The target was a Pseudomonas protein annotated as an antibiotic biosynthesis monooxygenase, and the binder was an antibody Fv.

Target sequence: MPQSSAVSHLVFARARKGQSEKLGARLLALIEPSRNASGCLSFALVNAPQDPDLWLISGSWASEDEMNNWLDAPHVQIFSEIVQTCMVSSLDFQTFATEQEAQAKALQMLRTI

Starting Fv: VH: QVQLVQSGAEVKKPGSSVKVSCKASGGSISDDVVSWVRQAPGQGLEWMGWILPEDGRTNYAQKFQGRVIITADESSNTAYMELNSLKSEDTAVYYCAKPDRYRVLRGGELKWKYSDIWGQGTMVTVSS VL: DIVLTQTPLSLPVSLGDQASISCRSSQSVVDLFGINRLHWYLQKPGQSPKLLIYKVSNRASGVPDRFSGSGSGTDFTLKISRVEAEDLGVYFCSQKLLLSQRTFGAGTKLELK

The predicted pose of the binder on its target:
């Protein structure tokens, strides 16, 4: 039987022109519910220092099962909302086996212009 | 362990309104989306709308927009569906449904399982 | 609106037969996270629908392993390896993809020959 292991994810959200402040405010609403969710080890929102239209959500979960439960929760409807209301030009979700891999990807993306 | 218990059958005249209740026990009505679905006799399932009771947001199927009002009362742990301007084709069994997520032990680990809990149904008959 | 088309609408069987039910969607039911949001329900006479399979292939609690689901994108299949008397009834597929809508197939009646 495979054993559970921690997983990490990143969400990259790129705001459409003029939408970054609104997008950030809406994404901020995810933080507290996600940090309080079962199995959440960390959950954070970052605006890229050199790219004000790029927002990053990073999360770590005790297992893939816990992360998948979070993806079924009602507060993730915010991701559908930001797409449907045209706040973003792209929304990209990536999962990683380790927090180290996720951090490396985040640094790569946050330094890219 | 969440159970949904609906109000009893109703007989209504065309042009009137009906309000069906859906009370949760063993869990909260407000922790996820509550959907309303109807089934006319001998027919399939037809989604009417949902409410997210945490923030009060609703979404109604286009067919029912303007005639349906879905509400929730957290203090009584009850959701409601009101359908106005009733017609004979509104004769149906009306169901409420909500997700219930829970843990089970599998392979020495607790795993999340998903359930979709439905009320017992409320028959609404519209006849002149 | 996403339309779900089930075939067949009536499926006569003998007990012990394998049964196969198809559900085709008019649009992809894959959400923003790559999850196929397609579910199967069984409704027995005089009862409310009960969830059998969620997210294509996950059996709900108490559902025997003779039930299996498969597919992705727009084409989905429910199989019963050996039909038992308790399996008779109407099977519905359902999607919960979009924030605005939830839809059901017209149903497939599984009945004795």
């Amino acid at each position: 039987m495979p054993q559970s292991s921690a997983v990490s994810h990143l969400v990259f959200a790129r705001a459409r022109k003029g939408q970054s402040e609104k997008l950030g405010a809406r994404l901020l609403a995810l933080i507290e519910p996600s940090r309080n969710a079962s199995g959440c080890l960390s959950f954070a929102l970052v605006n890229a220092p050199q790219d004000p239209d790029l927002w990053l959500i990073s999360g770590s979960w005790a297992s893939e099962d816990e992360m998948n439960n979070w993806l079924d929760a009602p507060h993730v409807q915010i991701f559908s909302e930001i797409v449907q209301t045209c706040m973003v030009s792209s929304l990209d979700f990536q999962t990683f086996a380790t927090e180290q891999e996720a951090q490396a990807k985040a640094l790569q993306m946050l330094r890219t212009i | 362990q969440v159970q949904l218990v609906q109000s009893g059958a109703e007989v209504k005249k065309p042009g009137s309104s009906v309000k069906v209740s859906c009370k949760a026990s063993g869990g909260s009505i407000s922790d996820d989306v509550v959907s309303w679905v109807r089934q006319a006799p001998g027919q399939g399932l037809e989604w009417m709308g949902w409410i997210l009771p945490e923030d009060g947001r609703t979404n109604y199927a286009q067919k029912f927009q303007g005639r349906v009002i879905i509400t929730a009362d957290e203090s009584s742990n009850t959701a409601y569906m009101e359908l106005n301007s009733l017609k004979s084709e509104d004769t149906a069994v009306y169901y409420c449904a909500k997700p219930d997520r829970y843990r089970v032990l599998r392979g020495g680990e607790l795993k999340w399982k998903y359930s979709d809990i439905w009320g017992q149904g409320t028959m609404v008959t519209v006849s002149s | 609106d996403i339309v779900l088309t089930q075939t067949p609408l009536s499926l006569p069987v003998s007990l012990g037969d394998q049964a196969s039910i198809s559900c085709r969607s008019s649009q992809s039911v894959v959400d923003l996270f790559g999850i196929n949001r397609l579910h199967w329900y069984l409704q027995k006479p005089g009862q409310s629908p009960k969830l059998l399979i969620y997210k294509v292939s996950n059996r709900a609690s108490g559902v025997p392993d003779r039930f299996s689901g498969s597919g992705s994108g727009t084409d989905f299949t429910l199989k019963i390896s050996r039909v038992e008397a308790e399996d008779l009834g109407v099977y519905f597929c359902s999607q919960k993809l979009l924030l605005s809508q939830r839809t059901f197939g017209a149903g497939t009646k599984l009945e004795l020959k």

The site was mostly helical and ran from D65 to Q84, with R26, the loop residue S38 and the strand residues L91 and F93 nearby. It included acidic side chains (D65, E66, D72, E81), polar ones (N69, Q77, S80, Q84) and nonpolar ones (L71, P74, V76, F79, V83).

Nothing was tested at the bench, so all structures and effects on binding are a model's predictions. Heavy- and light-chain residues carry the prefixes H: and L:, and target residues have none. Numbering is sequential along each chain rather than by an antibody scheme. Each variant was built on and compared with the template, the best design up to that point.

## Variant 1

With L:L98→K, computed binding went up. The leucine, in CDR-L3, had made no steady contact with the target. The lysine lay against D72 and Q77 and hydrogen-bonded to the D72 backbone, although neighbouring L:L99 lost its contact with Q84. A long side chain ending in a hydrogen-bond donor probably suited this polar, acidic surface better than a purely nonpolar one. This variant became the template.

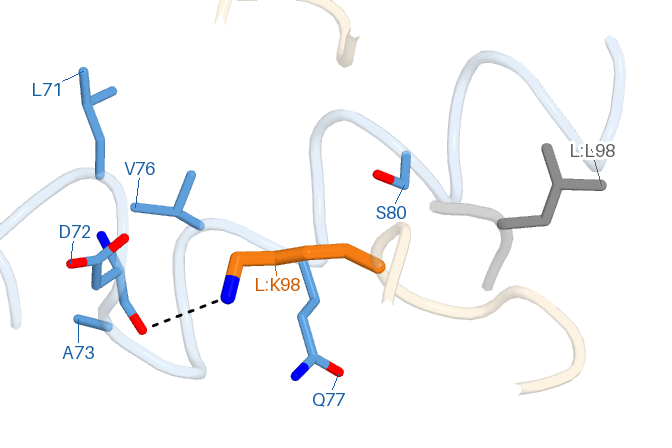
L:L98→K near L71, D72, A73, V76, Q77 and S80, with the old binder laid onto the new pose, the old side chain in gray, the new one in orange and target residues in blue. The close-ups each come from a single predicted structure, whose polar contacts are dashed; the text follows the consensus of the predictions, so the two can differ.

## Variant 2

H:R103→K/L:L99→F was predicted to bind more tightly. In CDR-H3, lysine kept the arginine's hydrogen bond to S38 and salt bridge with E66. In CDR-L3, the leucine had rested on Q77, S80 and E81. The phenylalanine covered S80, E81 and Q84 and added backbone hydrogen bonds with Q77 and Q84. H:E54 also came into contact with H75. The ring may have fitted the helix face more fully, but the substitutions were not separated here. Both were carried forward.

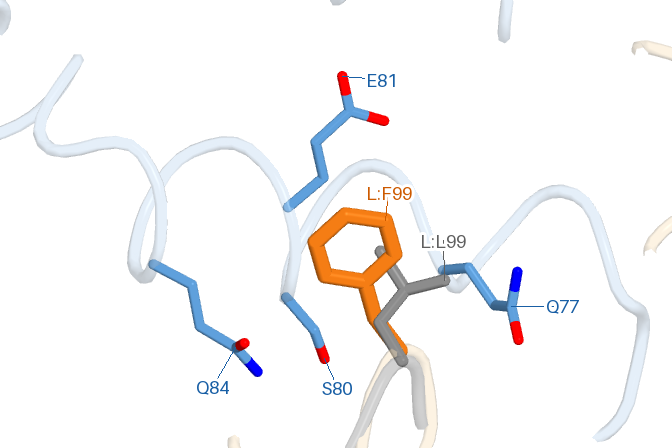
L:L99→F with target residues Q77, S80, E81 and Q84.

## Variant 3

H:R57→K/H:R106→E/H:L110→K/L:R102→H was expected to enhance affinity. In CDR-H2, H:K57 retained the salt bridge with E81 and now packed against that residue too, though it remained close to the like charge of R26. Nearby, H:D55 gained a salt bridge with R26. CDR-H3 position H:110 only grazed D65 before and after, while H:106 and L:102 had no steady target contact in either form. Better charge pairing around CDR-H2 was a plausible explanation, but no single substitution could be credited. The whole set entered the template.

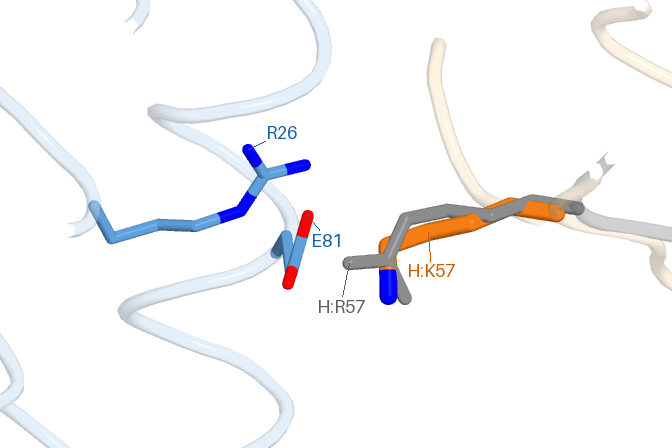
H:R57→K with target residues R26 and E81.

## Variant 4

Computed binding fell sharply with H:D31→S/H:D32→G/L:L32→E/L:R37→T, and the model could not place the Fv reliably. In the template's CDR-H1, H:D31 had brushed P74 and H:D32 had rested on it. In CDR-L1, L:L32 had sat against F79, V83 and L91, while L:R37 had bonded to the L71 backbone and formed a salt bridge with D72. Putting a charge against nonpolar residues and removing that salt bridge could both have been costly. The template stayed as it was.

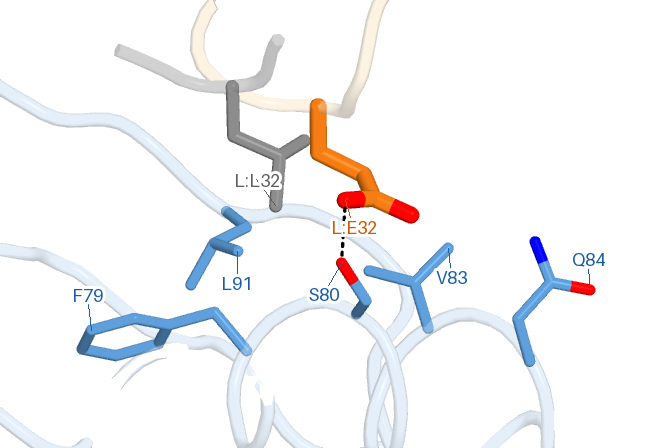
L:L32→E with target residues F79, S80, V83, Q84 and L91.

## Variant 5

H:L52→M/L:R37→Y was predicted to bind far more weakly and gave no dependable pose. The CDR-H2 leucine had packed against P74, and methionine preserved its nonpolar character. Tyrosine was the larger chemical departure, since it could not replace the arginine's charge beside D72. That made L:37 the likelier cause, though the pair left this unresolved. Neither substitution was kept.

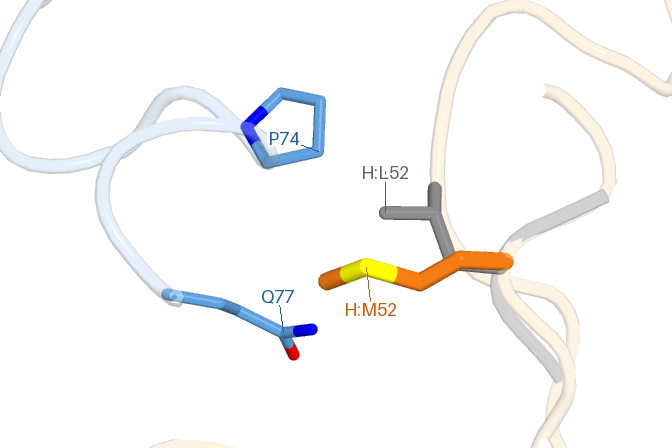
H:L52→M near P74 and Q77, with the variant laid onto the template's pose.

## Variant 6

H:R101→S/H:K103→Y/L:F33→L/L:F99→K was expected to reduce affinity greatly, and no reliable complex emerged. In CDR-H3, H:R101 had hydrogen-bonded to N69 and lain over D72 and A73, and H:K103 had paired with E66. L:F33, in CDR-L1, had sat among L71, V76, F79 and F93, while L:F99 had covered the helix from Q77 to Q84. The variant removed positive charge facing the acidic patch together with both light-chain rings, so the loss could not be traced to one position. It was dropped.

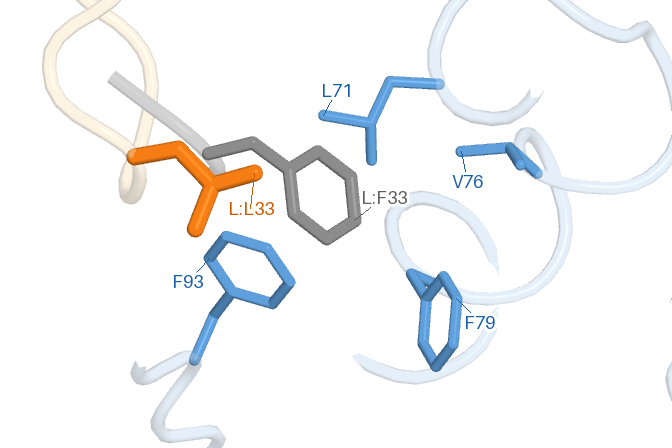
L:F33→L near L71, V76, F79 and F93, with the variant laid onto the template's pose.

## Variant 7

With L:I35→M/L:K98→W, computed binding went down steeply. The CDR-L1 methionine kept the isoleucine's contact with L71 and also reached N68. Tryptophan packed against D72, A73, P74 and Q77, but lost the lysine's contact with V76 and its hydrogen bonds to the backbone of D72 and A73. Elsewhere, the H:D55–R26 salt bridge disappeared, as did the packing of H:K57 on E81 and H:R101 on A73. The bulky ring may have traded useful polar bonds for packing that shifted the Fv, although the methionine could have contributed. The template was retained.

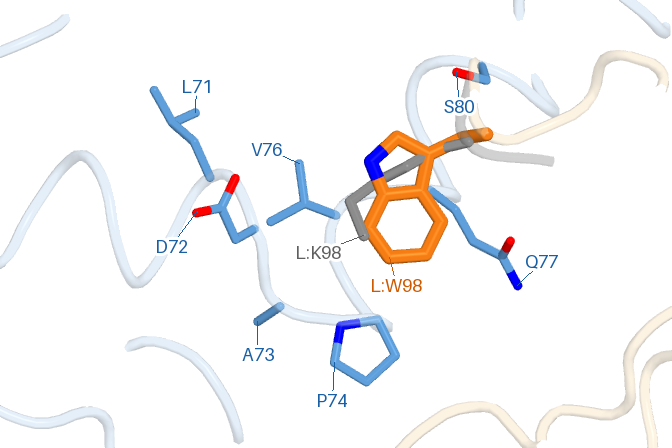
L:K98→W with target residues L71, D72, A73, P74, V76, Q77 and S80.

## Variant 8

L:F33→Y/L:F99→L was predicted to bind much more weakly. Tyrosine touched the same residues as the phenylalanine (L71, V76, F79 and F93), so its contacts explained little, though a hydroxyl may be unwelcome in such nonpolar surroundings. Restoring leucine at L:99 kept packing on Q77, S80 and E81 but gave up Q84 and the backbone hydrogen bond with Q77. The heavy chain lost the same contacts with R26, E81 and A73 as in variant 7. Neither substitution was adopted.

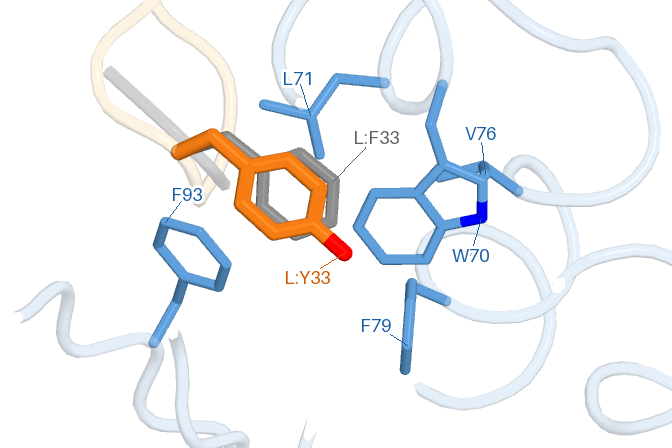
L:F33→Y with target residues W70, L71, V76, F79 and F93.

## Variant 9

A large drop in computed binding followed H:D32→E/H:L52→D/L:L32→F/L:F33→E, and the pose became uncertain. H:D32 and H:L52 had both rested on P74, while L:L32 and L:F33 had shared the nonpolar patch around F79. Carboxylates at H:52 and L:33 would have faced surfaces that offered them little compensation for losing water. This was a likely penalty, but it could not be separated from the larger side chains at H:32 and L:32. The variant was set aside.

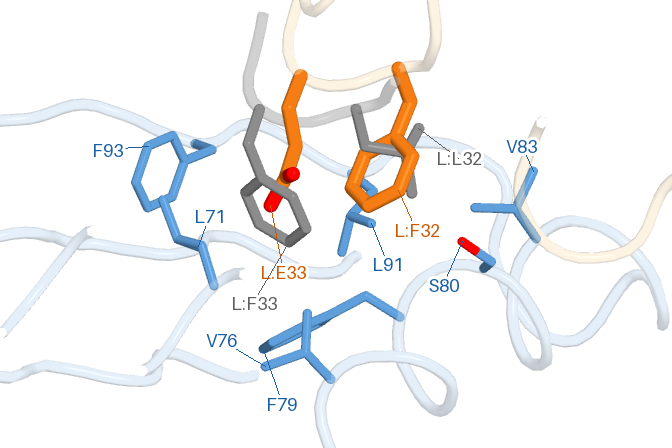
L:F33→E/L:L32→F near L71, V76, F79, S80, V83, L91 and F93, with the variant laid onto the template's pose.

## Variant 10

H:K57→R/H:K103→L/H:W112→Y/L:K98→L was expected to reduce affinity by a wide margin. H:R57 kept the salt bridge with E81 but no longer packed on it. H:L103 touched E66 without pairing with its charge, and H:K110 took over that salt bridge while also bonding to S38.

In CDR-H3, H:W112 had spanned S38, D65, E66 and N69, with a hydrogen bond to E66. Tyrosine kept the backbone hydrogen bond with D65 but left S38 and E66, contacting N68 and bonding to D72 instead. L:L98 touched only Q77, without the lysine's bonds to the target backbone. That reversal probably contributed, given variant 1, and the new contacts evidently did not make up for the losses. None of the substitutions was retained.

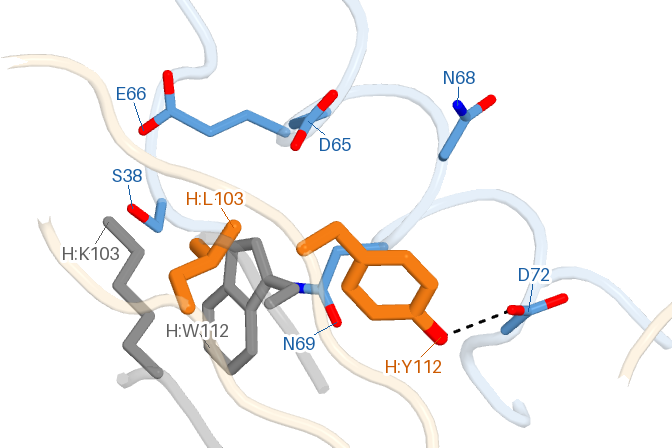
H:W112→Y/H:K103→L with target residues S38, D65, E66, N68, N69 and D72.

## Variant 11

For L:R37→S/L:F99→V, computed binding went down heavily, with no trustworthy placement of the Fv. Serine was short and uncharged, a poor stand-in for the arginine's bonds to L71 and D72. Valine offered much less surface than the ring that had stretched from Q77 to Q84. Either could have been responsible, and the template was unchanged.

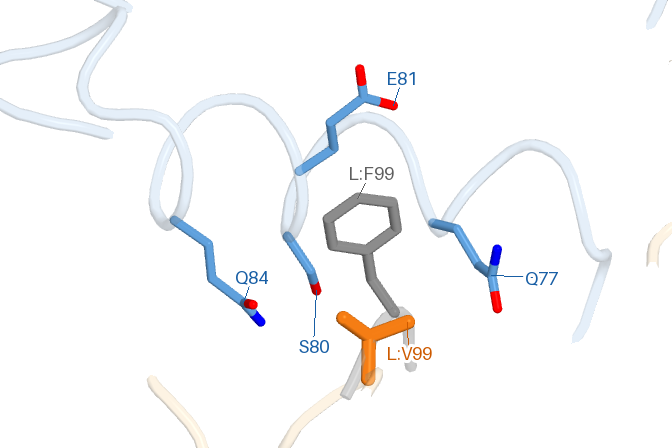
L:F99→V near Q77, S80, E81 and Q84, with the variant laid onto the template's pose.

## Variant 12

H:R101→V alone was predicted to bind far more weakly, and the model no longer settled on a pose. The arginine had hydrogen-bonded to N69 while lying across D72 and A73. Valine lacked its reach, its donor groups and its positive charge, any of which may have mattered on this acidic stretch. The arginine was kept.

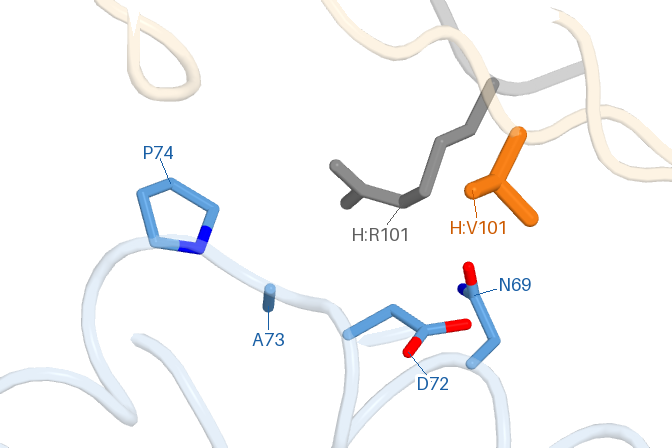
H:R101→V with target residues N69, D72, A73 and P74.

## Variant 13

L:F99→K was expected to reduce affinity substantially. Lysine touched only Q77, giving up the ring's packing on S80, E81 and Q84 and the backbone hydrogen bond with Q77. It formed no salt bridge with nearby E81. H:R101 exchanged its bond to N69 for one to the D72 backbone, and CDR-H2 lost the R26 salt bridge and its packing on E81. The position appeared to need broad coverage of the helix more than a complementary charge, and the substitution was discarded.

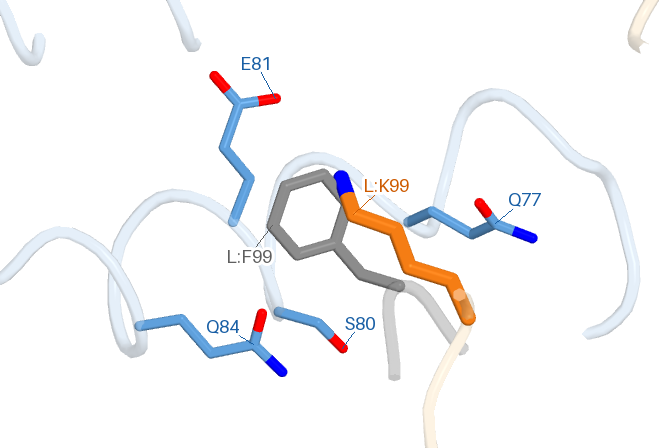
L:F99→K with target residues Q77, S80, E81 and Q84.

## Variant 14

Computed binding dropped markedly with L:F99→P. Proline contacted only S80, and the backbone hydrogen bond with Q77 was gone. The H:D55–R26 salt bridge was lost again, along with the packing of H:K57 on E81 and H:R101 on D72. Proline is small, lacks a backbone NH and restricts loop shape, so it probably could not hold CDR-L3 along the helix. Phenylalanine remained in the template.

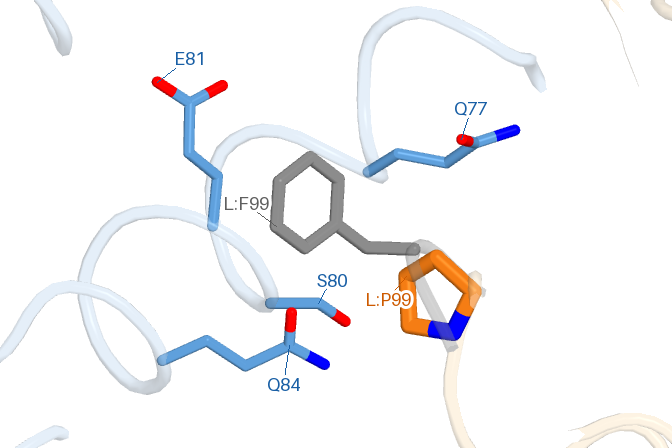
L:F99→P with target residues Q77, S80, E81 and Q84.

## Variant 15

With H:R101→F, the Fv was predicted to bind much more weakly and could not be positioned with confidence. Phenylalanine offered bulk for packing on D72 and A73, but had no side-chain donor for N69 and no charge. Together with the valine result, this suggested that the arginine's polar, cationic end mattered beyond its size. The substitution was not taken up.

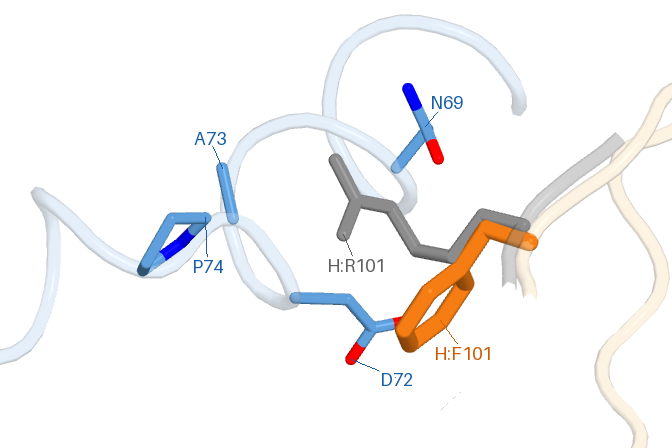
H:R101→F near N69, D72, A73 and P74, with the variant laid onto the template's pose.

## Variant 16

L:F33→L on its own was expected to reduce affinity strongly. Leucine still touched L71, F79 and F93 but no longer reached V76. L:L32 also lost contact with F79, and L:F99 lost its backbone hydrogen bond with Q77. Nonpolar character alone seemed insufficient, probably because the full ring filled this patch and steadied the neighbouring contacts. The template was left intact.

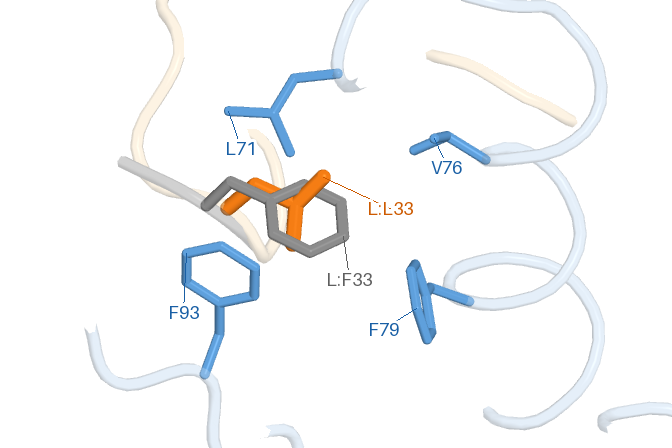
L:F33→L with target residues L71, V76, F79 and F93.

## The resulting design and what the target favored

Variant 3 was the best design overall. It had a confidently modelled interface and was predicted to bind far more tightly than the starting Fv, from which it differed by H:R57→K/H:R103→K/H:R106→E/H:L110→K/L:L98→K/L:L99→F/L:R102→H.

Final Fv: VH: QVQLVQSGAEVKKPGSSVKVSCKASGGSISDDVVSWVRQAPGQGLEWMGWILPEDGKTNYAQKFQGRVIITADESSNTAYMELNSLKSEDTAVYYCAKPDRYKVLEGGEKKWKYSDIWGQGTMVTVSS VL: DIVLTQTPLSLPVSLGDQASISCRSSQSVVDLFGINRLHWYLQKPGQSPKLLIYKVSNRASGVPDRFSGSGSGTDFTLKISRVEAEDLGVYFCSQKLKFSQHTFGAGTKLELK

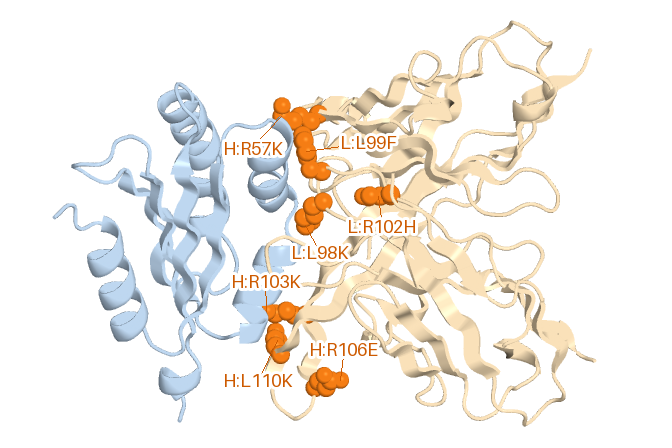
The whole final complex, with the target in pale blue, the binder in pale orange and side chains that differ from the start as orange spheres.

Around N69, D72 and A73, the predictions favored long, positively charged hydrogen-bond donors. The clearest cases were arginine at H:101 and lysine at L:98, each supported by single substitutions. L:R37 and L:K55 formed salt bridges with D72 as well. Every variant that replaced L:R37 lost its pose, though each also carried other changes. Beside E66, either lysine or arginine at H:103 supplied a salt bridge, next to the broad contact made by H:W112.

The predictions also favored phenylalanine at L:33, against L71, V76, F79 and F93, and at L:99, along the helix from Q77 to Q84. L:L32 and L:I35 extended the nonpolar contact, and H:D32 and H:L52 rested on P74. At the edge, H:D55 paired with R26 and H:K57 with E81, although the separate worth of these contacts was not established.

The changes to avoid, on this computed evidence, were nonpolar replacements for H:R101 or L:K98 and smaller or charged replacements for either phenylalanine. Tyrosine at L:33 and acidic side chains facing the nonpolar patch also fared poorly, though they were tried only alongside other substitutions.